# Side-chain swaps in a nanobody against a Gemmata phage tail assembly chaperone

The site on this phage tail assembly chaperone from Gemmata poses a mixed chemical problem. Its helices present aromatic and aliphatic side chains among acidic and basic ones, and the neighbouring loops are rich in glycine and proline. A binder has to cover the greasy surface while leaving nearby charges either paired or in water. The binder here is a nanobody, with binding loops CDR1, CDR2 and CDR3. All structures and binding effects come from computation rather than measurement, and they may be mistaken.

Target sequence, possibly a single domain of the protein: MTKEDLIAALKKKPITVTVGDVEVFVKPLTVAEKEKFAAWRKDNPGPIGVVGRLLAASLCDESGALLFAGPEEVADLDGALAEQVWDRVIEISGMGADPKKASSPSGQA

Starting nanobody: QVQLQESGGGLVQAGGSLRLSCAASGSSFPIFSMGWYRQAPGKQREFVAISEGLTTNYAGSVKGRFTISRDNAKNTVYLQMNSLEPEDTAVYYCNVFVSMREYWGQGTQVTVSA

The predicted pose of the binder on its target:
Amino acid sequence: MTKEDLIAALKKKPITVTVGDVEVFVKPLTVAEKEKFAAWRKDNPGPIGVVGRLLAASLCDESGALLFAGPEEVADLDGALAEQVWDRVIEISGMGADPKKASSPSGQA
Amino acid sequence: QVQLQESGGGLVQAGGSLRLSCAASGSSFPIFSMGWYRQAPGKQREFVAISEGLTTNYAGSVKGRFTISRDNAKNTVYLQMNSLEPEDTAVYYCNVFVSMREYWGQGTQVTVSA
């Protein structure tokens, strides 16, 4: 197994989420995107800005290219439509609860 | 509809410890974050700690004394509070974020006597 084979295996392809009569694509956050989000969260522990940032990093075309430049562009989306994709975004990026994996968060910052 | 059951509060002397628990039920969707806020008499509700994916964050005033942990199989978050000070006296609220919504517990009183 080459390094290139391993990298390809560790990248998930976009998944399709059906919203009404329309299909949208979501991808998992990359390592860099997760690190950027975690850094921002240290200063912003409340809910404001979370949805926009995660949707902007996940909503993509079929090839995985992001549709939005940042959370400000996502802010104008219909909230009810955003709700239909949110749980899949959280799931594919491993940011929701997983009953099979015990979490052991450290108190270390 | 998400339901939150908080427990573990009470009266303790300064220097003591308490462990808070909050169990979430009624969600069929992944829970994004679980955490704790507190409100002392006459003050605004303030952030204490949050567990979110593989990360945790703490308010500066509790770092090193409080530890948040999460049992995802039970959808339960814990707050271990050590080296308690009278300034930690407050109603502690569980906070859960799921399906783009915040849910709040009813609160549990923590009182730290000098």

Residues are numbered sequentially along each chain, not by an antibody scheme. Each candidate makes one swap in the best design so far and is compared with that design.

1. With tryptophan in place of Glu102 in the binder's CDR3, the candidate is a poorer predicted binder, and the swap is dropped. The glutamate rests against the target's Pro47. Aromatic rings often stack well on proline, but no reliable pose emerges with the tryptophan, so the cause of the loss cannot be read from contacts.

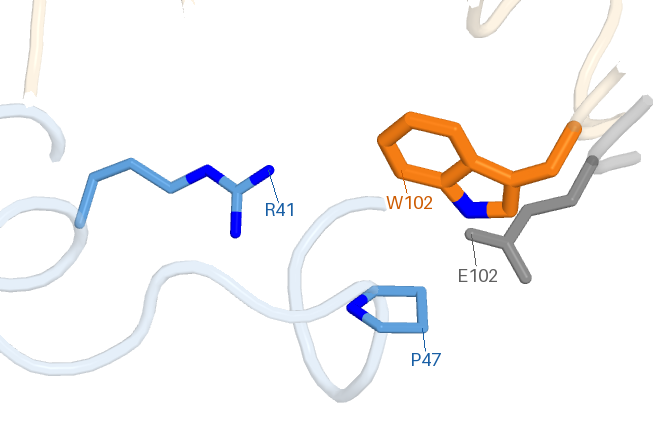
Tryptophan in place of Glu102, near the target's Arg41 and Pro47, with the old side chain in gray, the new one in orange and target residues in blue. Only one of the repeated predictions is pictured each time, with dashes for its possible hydrogen bonds; a bond that most other predictions lack is treated as absent in the text.

2. Alanine in place of Pro30 in CDR1 leaves predicted affinity about the same. The proline touches the target's Gly96, and the alanine touches Ala97 and Asp98 in the same loop as well. The binder's Arg101 also gains a salt bridge to the target's Glu83. These additions bring no clear benefit, and the proline stays.

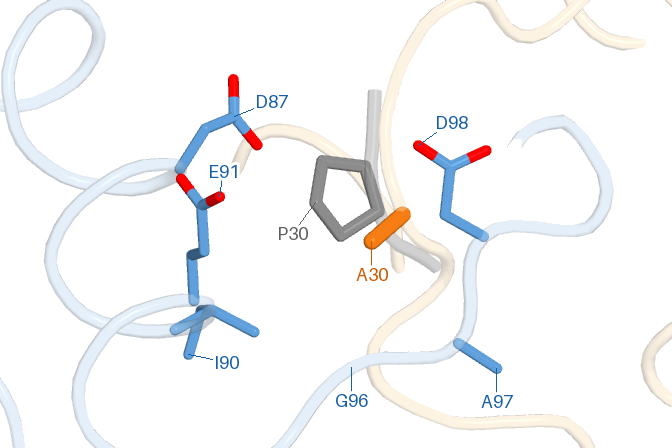
Alanine in place of Pro30, with the target's Asp87, Ile90, Glu91 and Gly96 to Asp98.

3. Leucine in place of Pro30 comes out ahead in the prediction, giving a new best design so far. Where proline meets only the target's Gly96, leucine reaches Asp87, Ile90 and Glu91 on the helix and Asp98 in the loop. The binder's Asn72 loses contact with the target's Ala97, and the salt bridge from binder Arg101 to target Glu83 appears again. Since alanine produces that bridge without a gain, the likelier cause is leucine's longer nonpolar side chain, which can cover Ile90 and the carbon stems of the acidic residues.

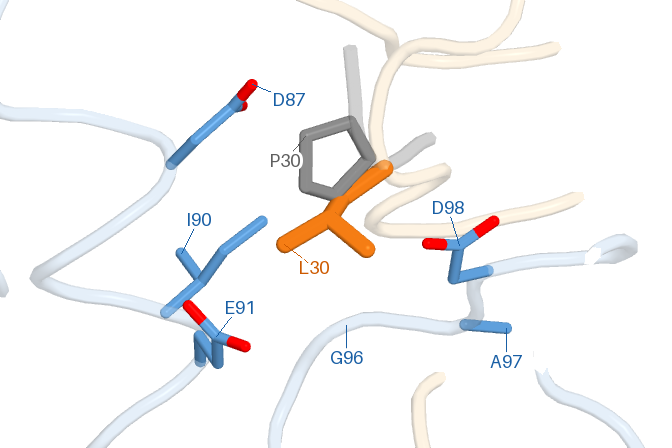
Leucine in place of Pro30, with the target's Asp87, Ile90, Glu91 and Gly96 to Asp98.

4. Leucine in place of Ile31 in CDR1 is expected to hurt binding and is not kept. Both residues form a backbone-to-backbone hydrogen bond with the target's Ala97, so the contacts do not explain the difference. Isoleucine branches closer to the backbone, which may help hold the loop in a suitable shape.

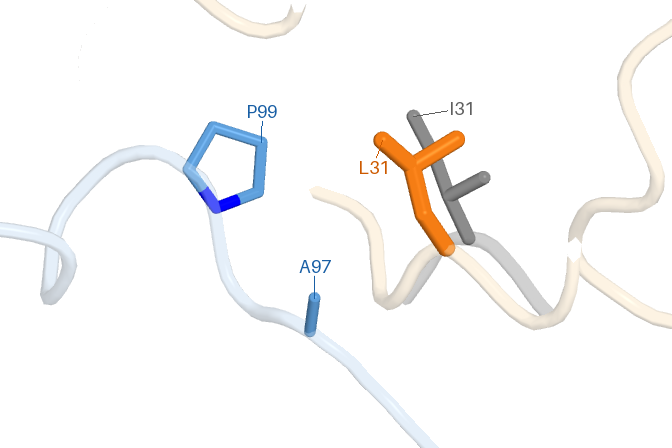
Leucine in place of Ile31, beside the target's Ala97 and Pro99.

5. Predicted affinity is higher with serine in place of Phe29 in CDR1, and this swap is carried forward. In the best design so far, the phenylalanine only grazes the target's Asp87 and Ala97. The serine is just as marginal, brushing Asp87 and Pro99, so no new contact accounts for the gain. A polar residue may simply suit this lightly engaged spot beside an acid better than a wholly nonpolar ring does.

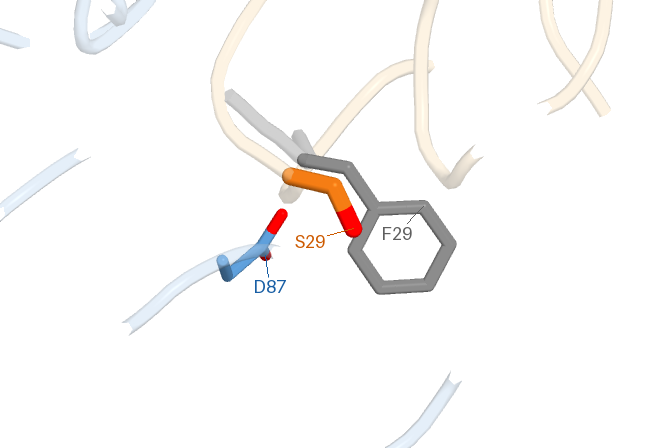
Serine in place of Phe29, next to the target's Asp87.

6. Isoleucine in place of Phe32 in CDR1 makes a far poorer predicted binder and is rejected. The phenylalanine sits in a hydrophobic pocket formed by the target's Phe37, Val50, Leu54, Trp86, Ile90 and Met95. Isoleucine retains only Trp86 and Ile90, which suggests that it is too short to fill the space.

Nearby, the binder's Ser29 gains a hydrogen bond to target Asp87, and the binder's Phe97 reaches target Val50. Contacts from binder Leu30 to target Asp87 and from binder Asn75 to target Pro99 are lost.

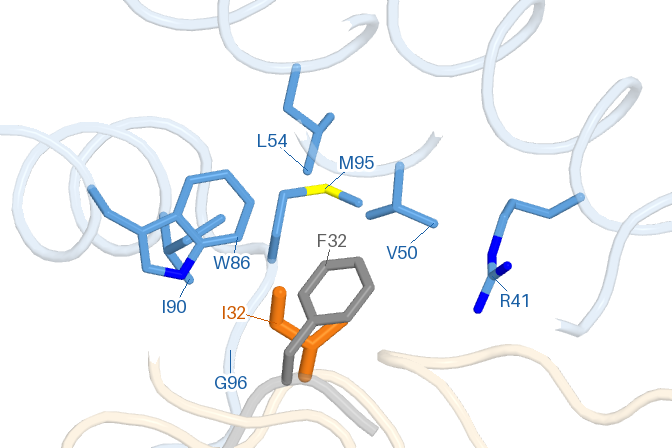
Isoleucine in place of Phe32, among the target's Arg41, Val50, Leu54, Trp86, Ile90, Met95 and Gly96.

7. Aspartate in place of Glu52 in CDR2 is expected to help, and the candidate becomes the best design so far. Either acid forms a salt bridge with the target's Arg41, so the difference appears in the neighbours. The binder's Leu54 now lies against the target's Lys34 and Met95, and the binder's Thr55 meets the target's Ala38. Aspartate is one methylene shorter, and it plausibly lets CDR2 settle closer to the target while keeping the charge pair.

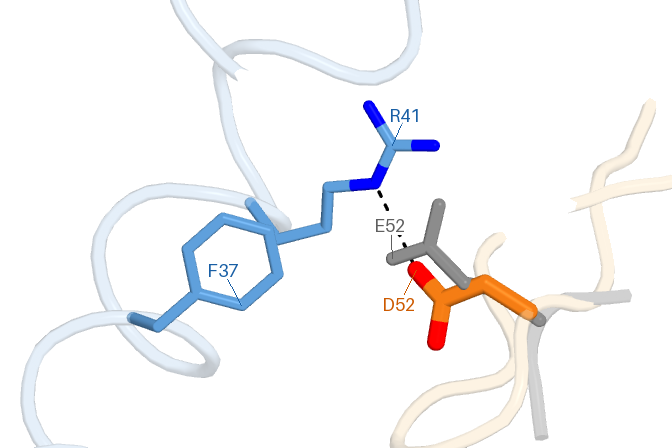
Aspartate in place of Glu52, with the target's Phe37 and Arg41.

8. The prediction is essentially unchanged by alanine in place of Gly53 in CDR2. Glycine skims the target's Gly94 and Met95, whereas the added methyl group makes firmer contact with Met95. The binder's Asn57 also gains a hydrogen bond to the backbone of target Arg41. There appears to be room for a side chain here but little reward, and glycine is retained.

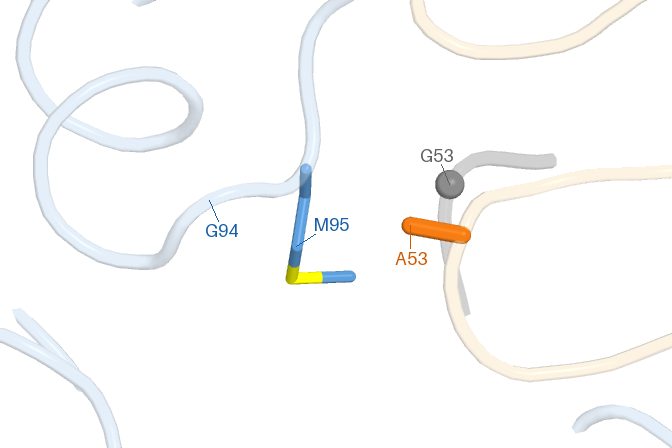
Alanine in place of Gly53, beside the target's Gly94 and Met95.

9. Methionine in place of Gly53 comes out level in the prediction and is not adopted. The longer side chain lies along the target's Met95 and Gly96, going beyond glycine's faint contact. Meanwhile, a backbone hydrogen bond between the binder's Leu30 and the target's Asp87 disappears. The gain and the loss may cancel, or both may be minor.

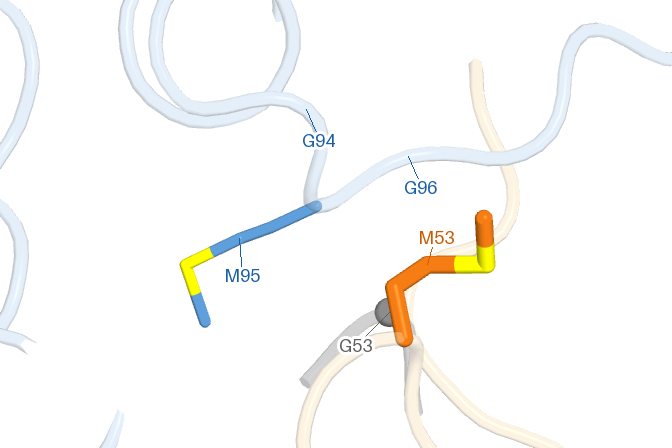
Methionine in place of Gly53, with the target's Gly94, Met95 and Gly96.

10. With histidine in place of Ser99 in CDR3, predicted affinity hardly moves, so serine remains. At this stage the serine only brushes the target's Glu83 and Trp86, while the histidine ring rests on Glu83. The binder's Ser27 gains contact with target Pro99, and the backbone hydrogen bond from binder Leu30 to target Asp87 is lost. A larger polar residue seems acceptable beside this acid.

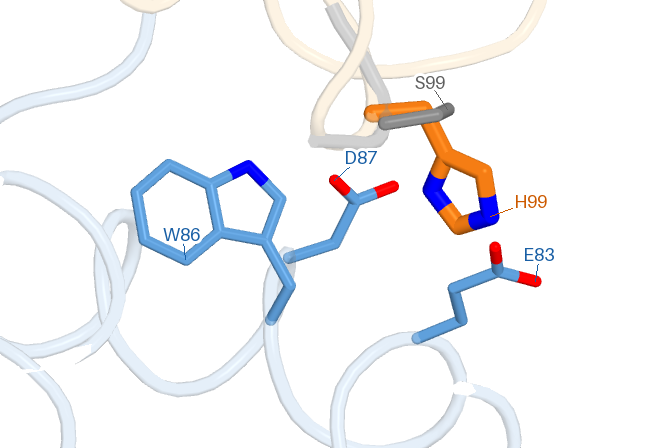
Histidine in place of Ser99, near the target's Glu83, Trp86 and Asp87.

11. Leucine in place of Phe32 comes out far behind in the prediction and is discarded. It keeps the target's Trp86, Ile90 and Met95 but loses phenylalanine's contacts with Phe37, Val50 and Leu54. As with isoleucine, hydrophobicity alone seems insufficient, and the pocket probably needs the reach and flat shape of the ring.

The binder's Ser29 gains a hydrogen bond to target Asp87, and its own Leu54 meets target Phe37. However, binder Thr55 leaves target Arg41, and binder Asn75 loses its hydrogen bond to the backbone of target Pro99.

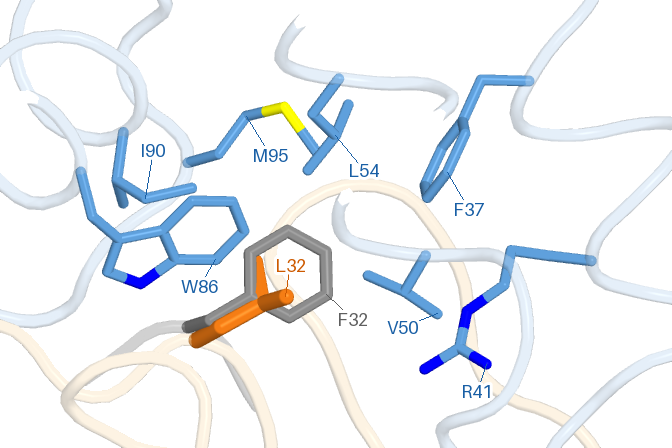
Leucine in place of Phe32, among the target's Phe37, Arg41, Val50, Leu54, Trp86, Ile90 and Met95.

12. Asparagine in place of Ser27 in CDR1 is expected neither to help nor to hurt, and it is set aside. Both small polar residues sit at the fringe of the interface, just within reach of the target's Pro99. The backbone hydrogen bond from binder Leu30 to target Asp87 again drops out, with no evident cost.

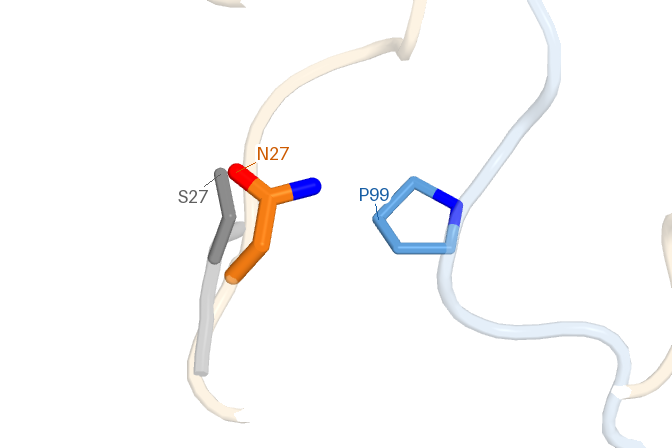
Asparagine in place of Ser27, near the target's Pro99.

13. Histidine in place of Ser29 gives a comparable predicted binder, and serine is kept. Serine is only loosely in touch with the target's Asp87, whereas histidine lies against it and forms a hydrogen bond. The binder's Asn57 gains contact with target Arg41, while its Asn75 loses the hydrogen bond to the backbone of target Pro99. The new bond to Asp87 may be worth little because water can serve that carboxylate about as well.

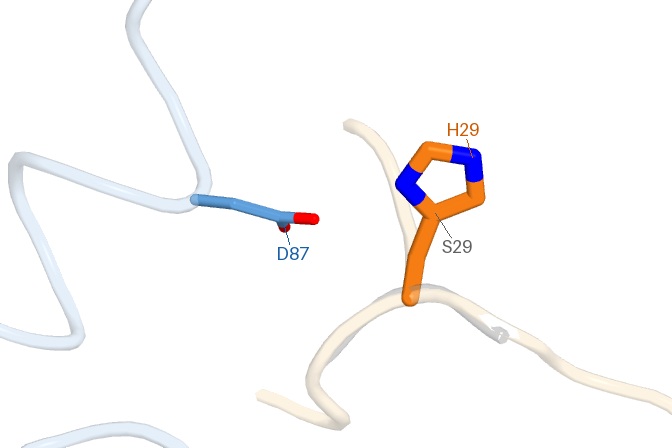
Histidine in place of Ser29, beside the target's Asp87.

14. Tyrosine in place of Ser29 also ties in the prediction and is not carried forward. Its ring leans on the target's Asp87 more fully than serine does, and other contacts hold steady. Bulk is therefore unlikely to be the drawback of the original phenylalanine. Serine, histidine and tyrosine all carry a polar group, which may be what this position prefers.

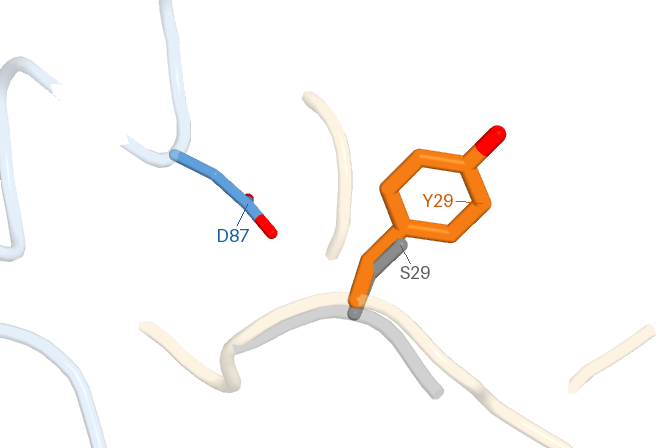
Tyrosine in place of Ser29, beside the target's Asp87.

15. Lysine in place of Gly53 makes no clear difference to predicted affinity, and glycine stays. The lysine runs along the target's Met95 and Ala97, adding contact that glycine cannot supply. The binder's Asn57 gains a hydrogen bond to the backbone of target Arg41 and touches target Pro45. Target Asp87 gains a hydrogen bond from binder Ser29 but loses the one from the backbone of binder Leu30. Tolerance of small, greasy and charged side chains suggests that position 53 is fairly open to solvent.

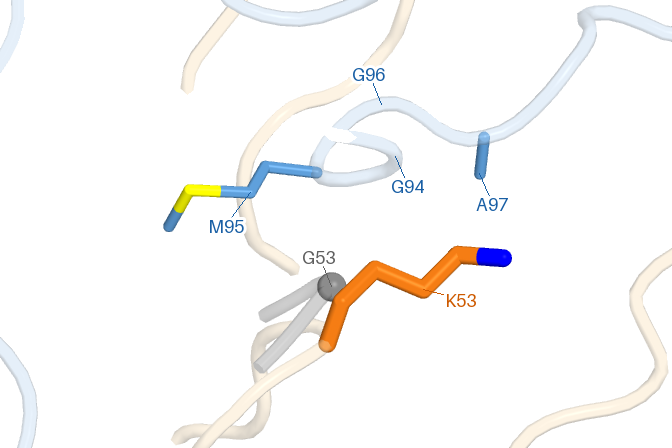
Lysine in place of Gly53, with the target's Gly94 to Ala97.

16. Predicted affinity is lower with phenylalanine in place of Met100 in CDR3, so methionine is retained. Both side chains contact the target's Val51, Ala82, Glu83 and Trp86, and the losses occur elsewhere. Binder Phe32 parts from target Phe37, binder Phe97 parts from target Trp86, and binder Asn75 loses its hydrogen bond to the backbone of target Pro99. Flexible methionine can probably mould itself to this patch, whereas a rigid ring may nudge the neighbouring aromatics out of position.

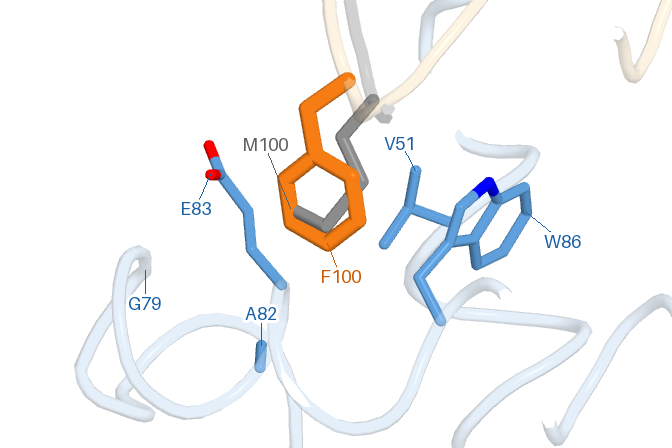
Phenylalanine in place of Met100, among the target's Val51, Gly79, Ala82, Glu83 and Trp86.

17. Isoleucine in place of Ser99 is expected to hurt binding badly and is dropped. It presses on the target's Glu83 and Trp86, which serine only skims, and the interface rearranges. The binder gains hydrogen bonds from its Leu30 backbone to target Trp86 and from its Ser33 to target Arg41, and its Leu54 meets target Phe37. It loses the contacts of its Leu30 with target Gly96 and its Phe97 with target Val51, along with the hydrogen bond from its Asn75 to the backbone of target Pro99.

Because histidine is tolerated, size alone is an unlikely cause. Branching next to the backbone, or a nonpolar group crowding Glu83, may be responsible.

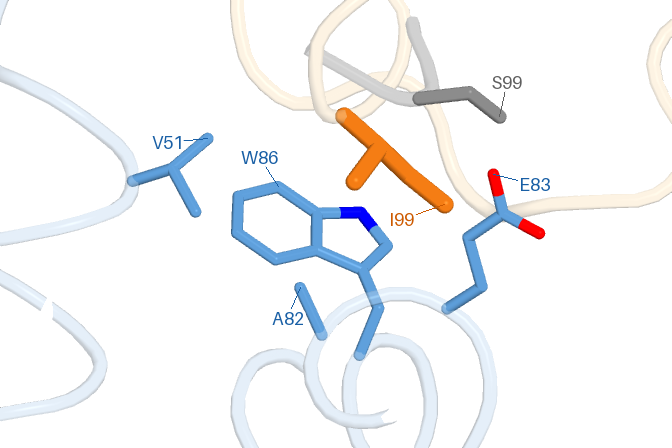
Isoleucine in place of Ser99, with the old binder laid onto the new pose and the target's Val51, Ala82, Glu83 and Trp86 drawn.

18. With serine in place of Thr55 in CDR2, the candidate is about as good a predicted binder, and threonine is left in place. Threonine lies against the target's Ala38 and Arg41, while serine, lacking the methyl group, keeps only a glancing contact with Arg41. The binder's Leu54 gains contact with target Phe37, which may compensate.

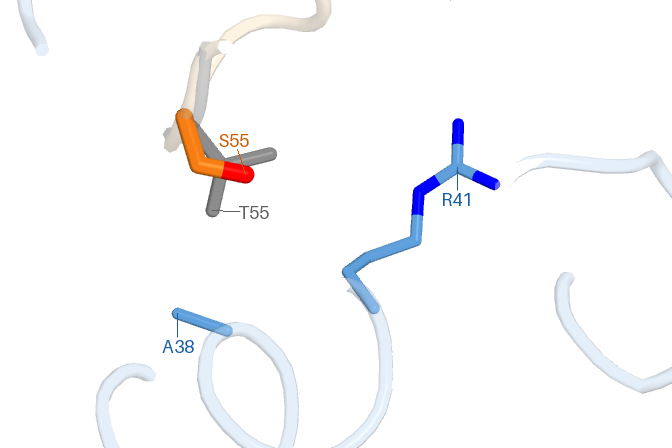
Serine in place of Thr55, near the target's Ala38 and Arg41.

The best design overall is candidate 7, which carries serine in place of Phe29, leucine in place of Pro30 and aspartate in place of Glu52. It is a far better predicted binder than the starting nanobody, and its interface is modelled with confidence.

Final nanobody: QVQLQESGGGLVQAGGSLRLSCAASGSSSLIFSMGWYRQAPGKQREFVAISDGLTTNYAGSVKGRFTISRDNAKNTVYLQMNSLEPEDTAVYYCNVFVSMREYWGQGTQVTVSA

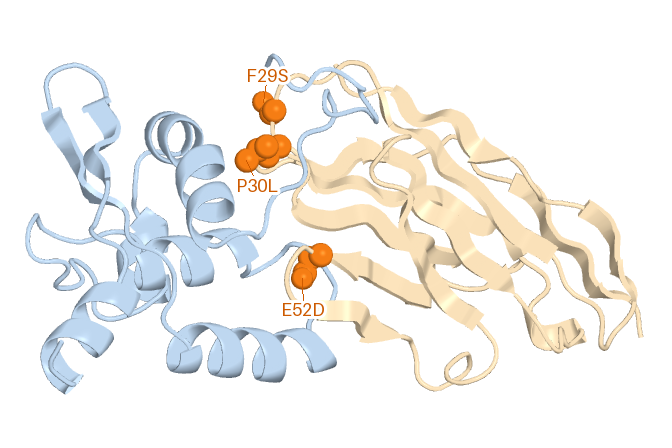
The whole final complex, with the target in pale blue, the binder in pale orange and the side chains that differ from the start as orange spheres.

Against this target, the predictions favor a well-fitted hydrophobic centre. The binder's Phe32 fills the pocket lined by the target's Phe37, Val50, Leu54, Trp86, Ile90 and Met95, and flexible Met100 of the binder covers the adjoining patch around target Val51 and Trp86. The binder's Phe97 also meets that patch, although no swap tests it.

Around this centre, the predictions favor leucine at binder position 30 to reach the target's Ile90, and a short acid at binder position 52 to pair with the target's Arg41. They also favor keeping the binder's Ile31, whose backbone bonds to target Ala97, and using residues with a polar group at binder positions 29 and 99, near the target's acids. Binder positions 27, 53 and 55 accept the swaps tried, and added contacts at position 53 bring no predicted gain. The changes to avoid in the binder are a smaller aliphatic residue at 32 and isoleucine at 99 above all, followed by leucine at 31, phenylalanine at 29 or 100, and tryptophan at 102.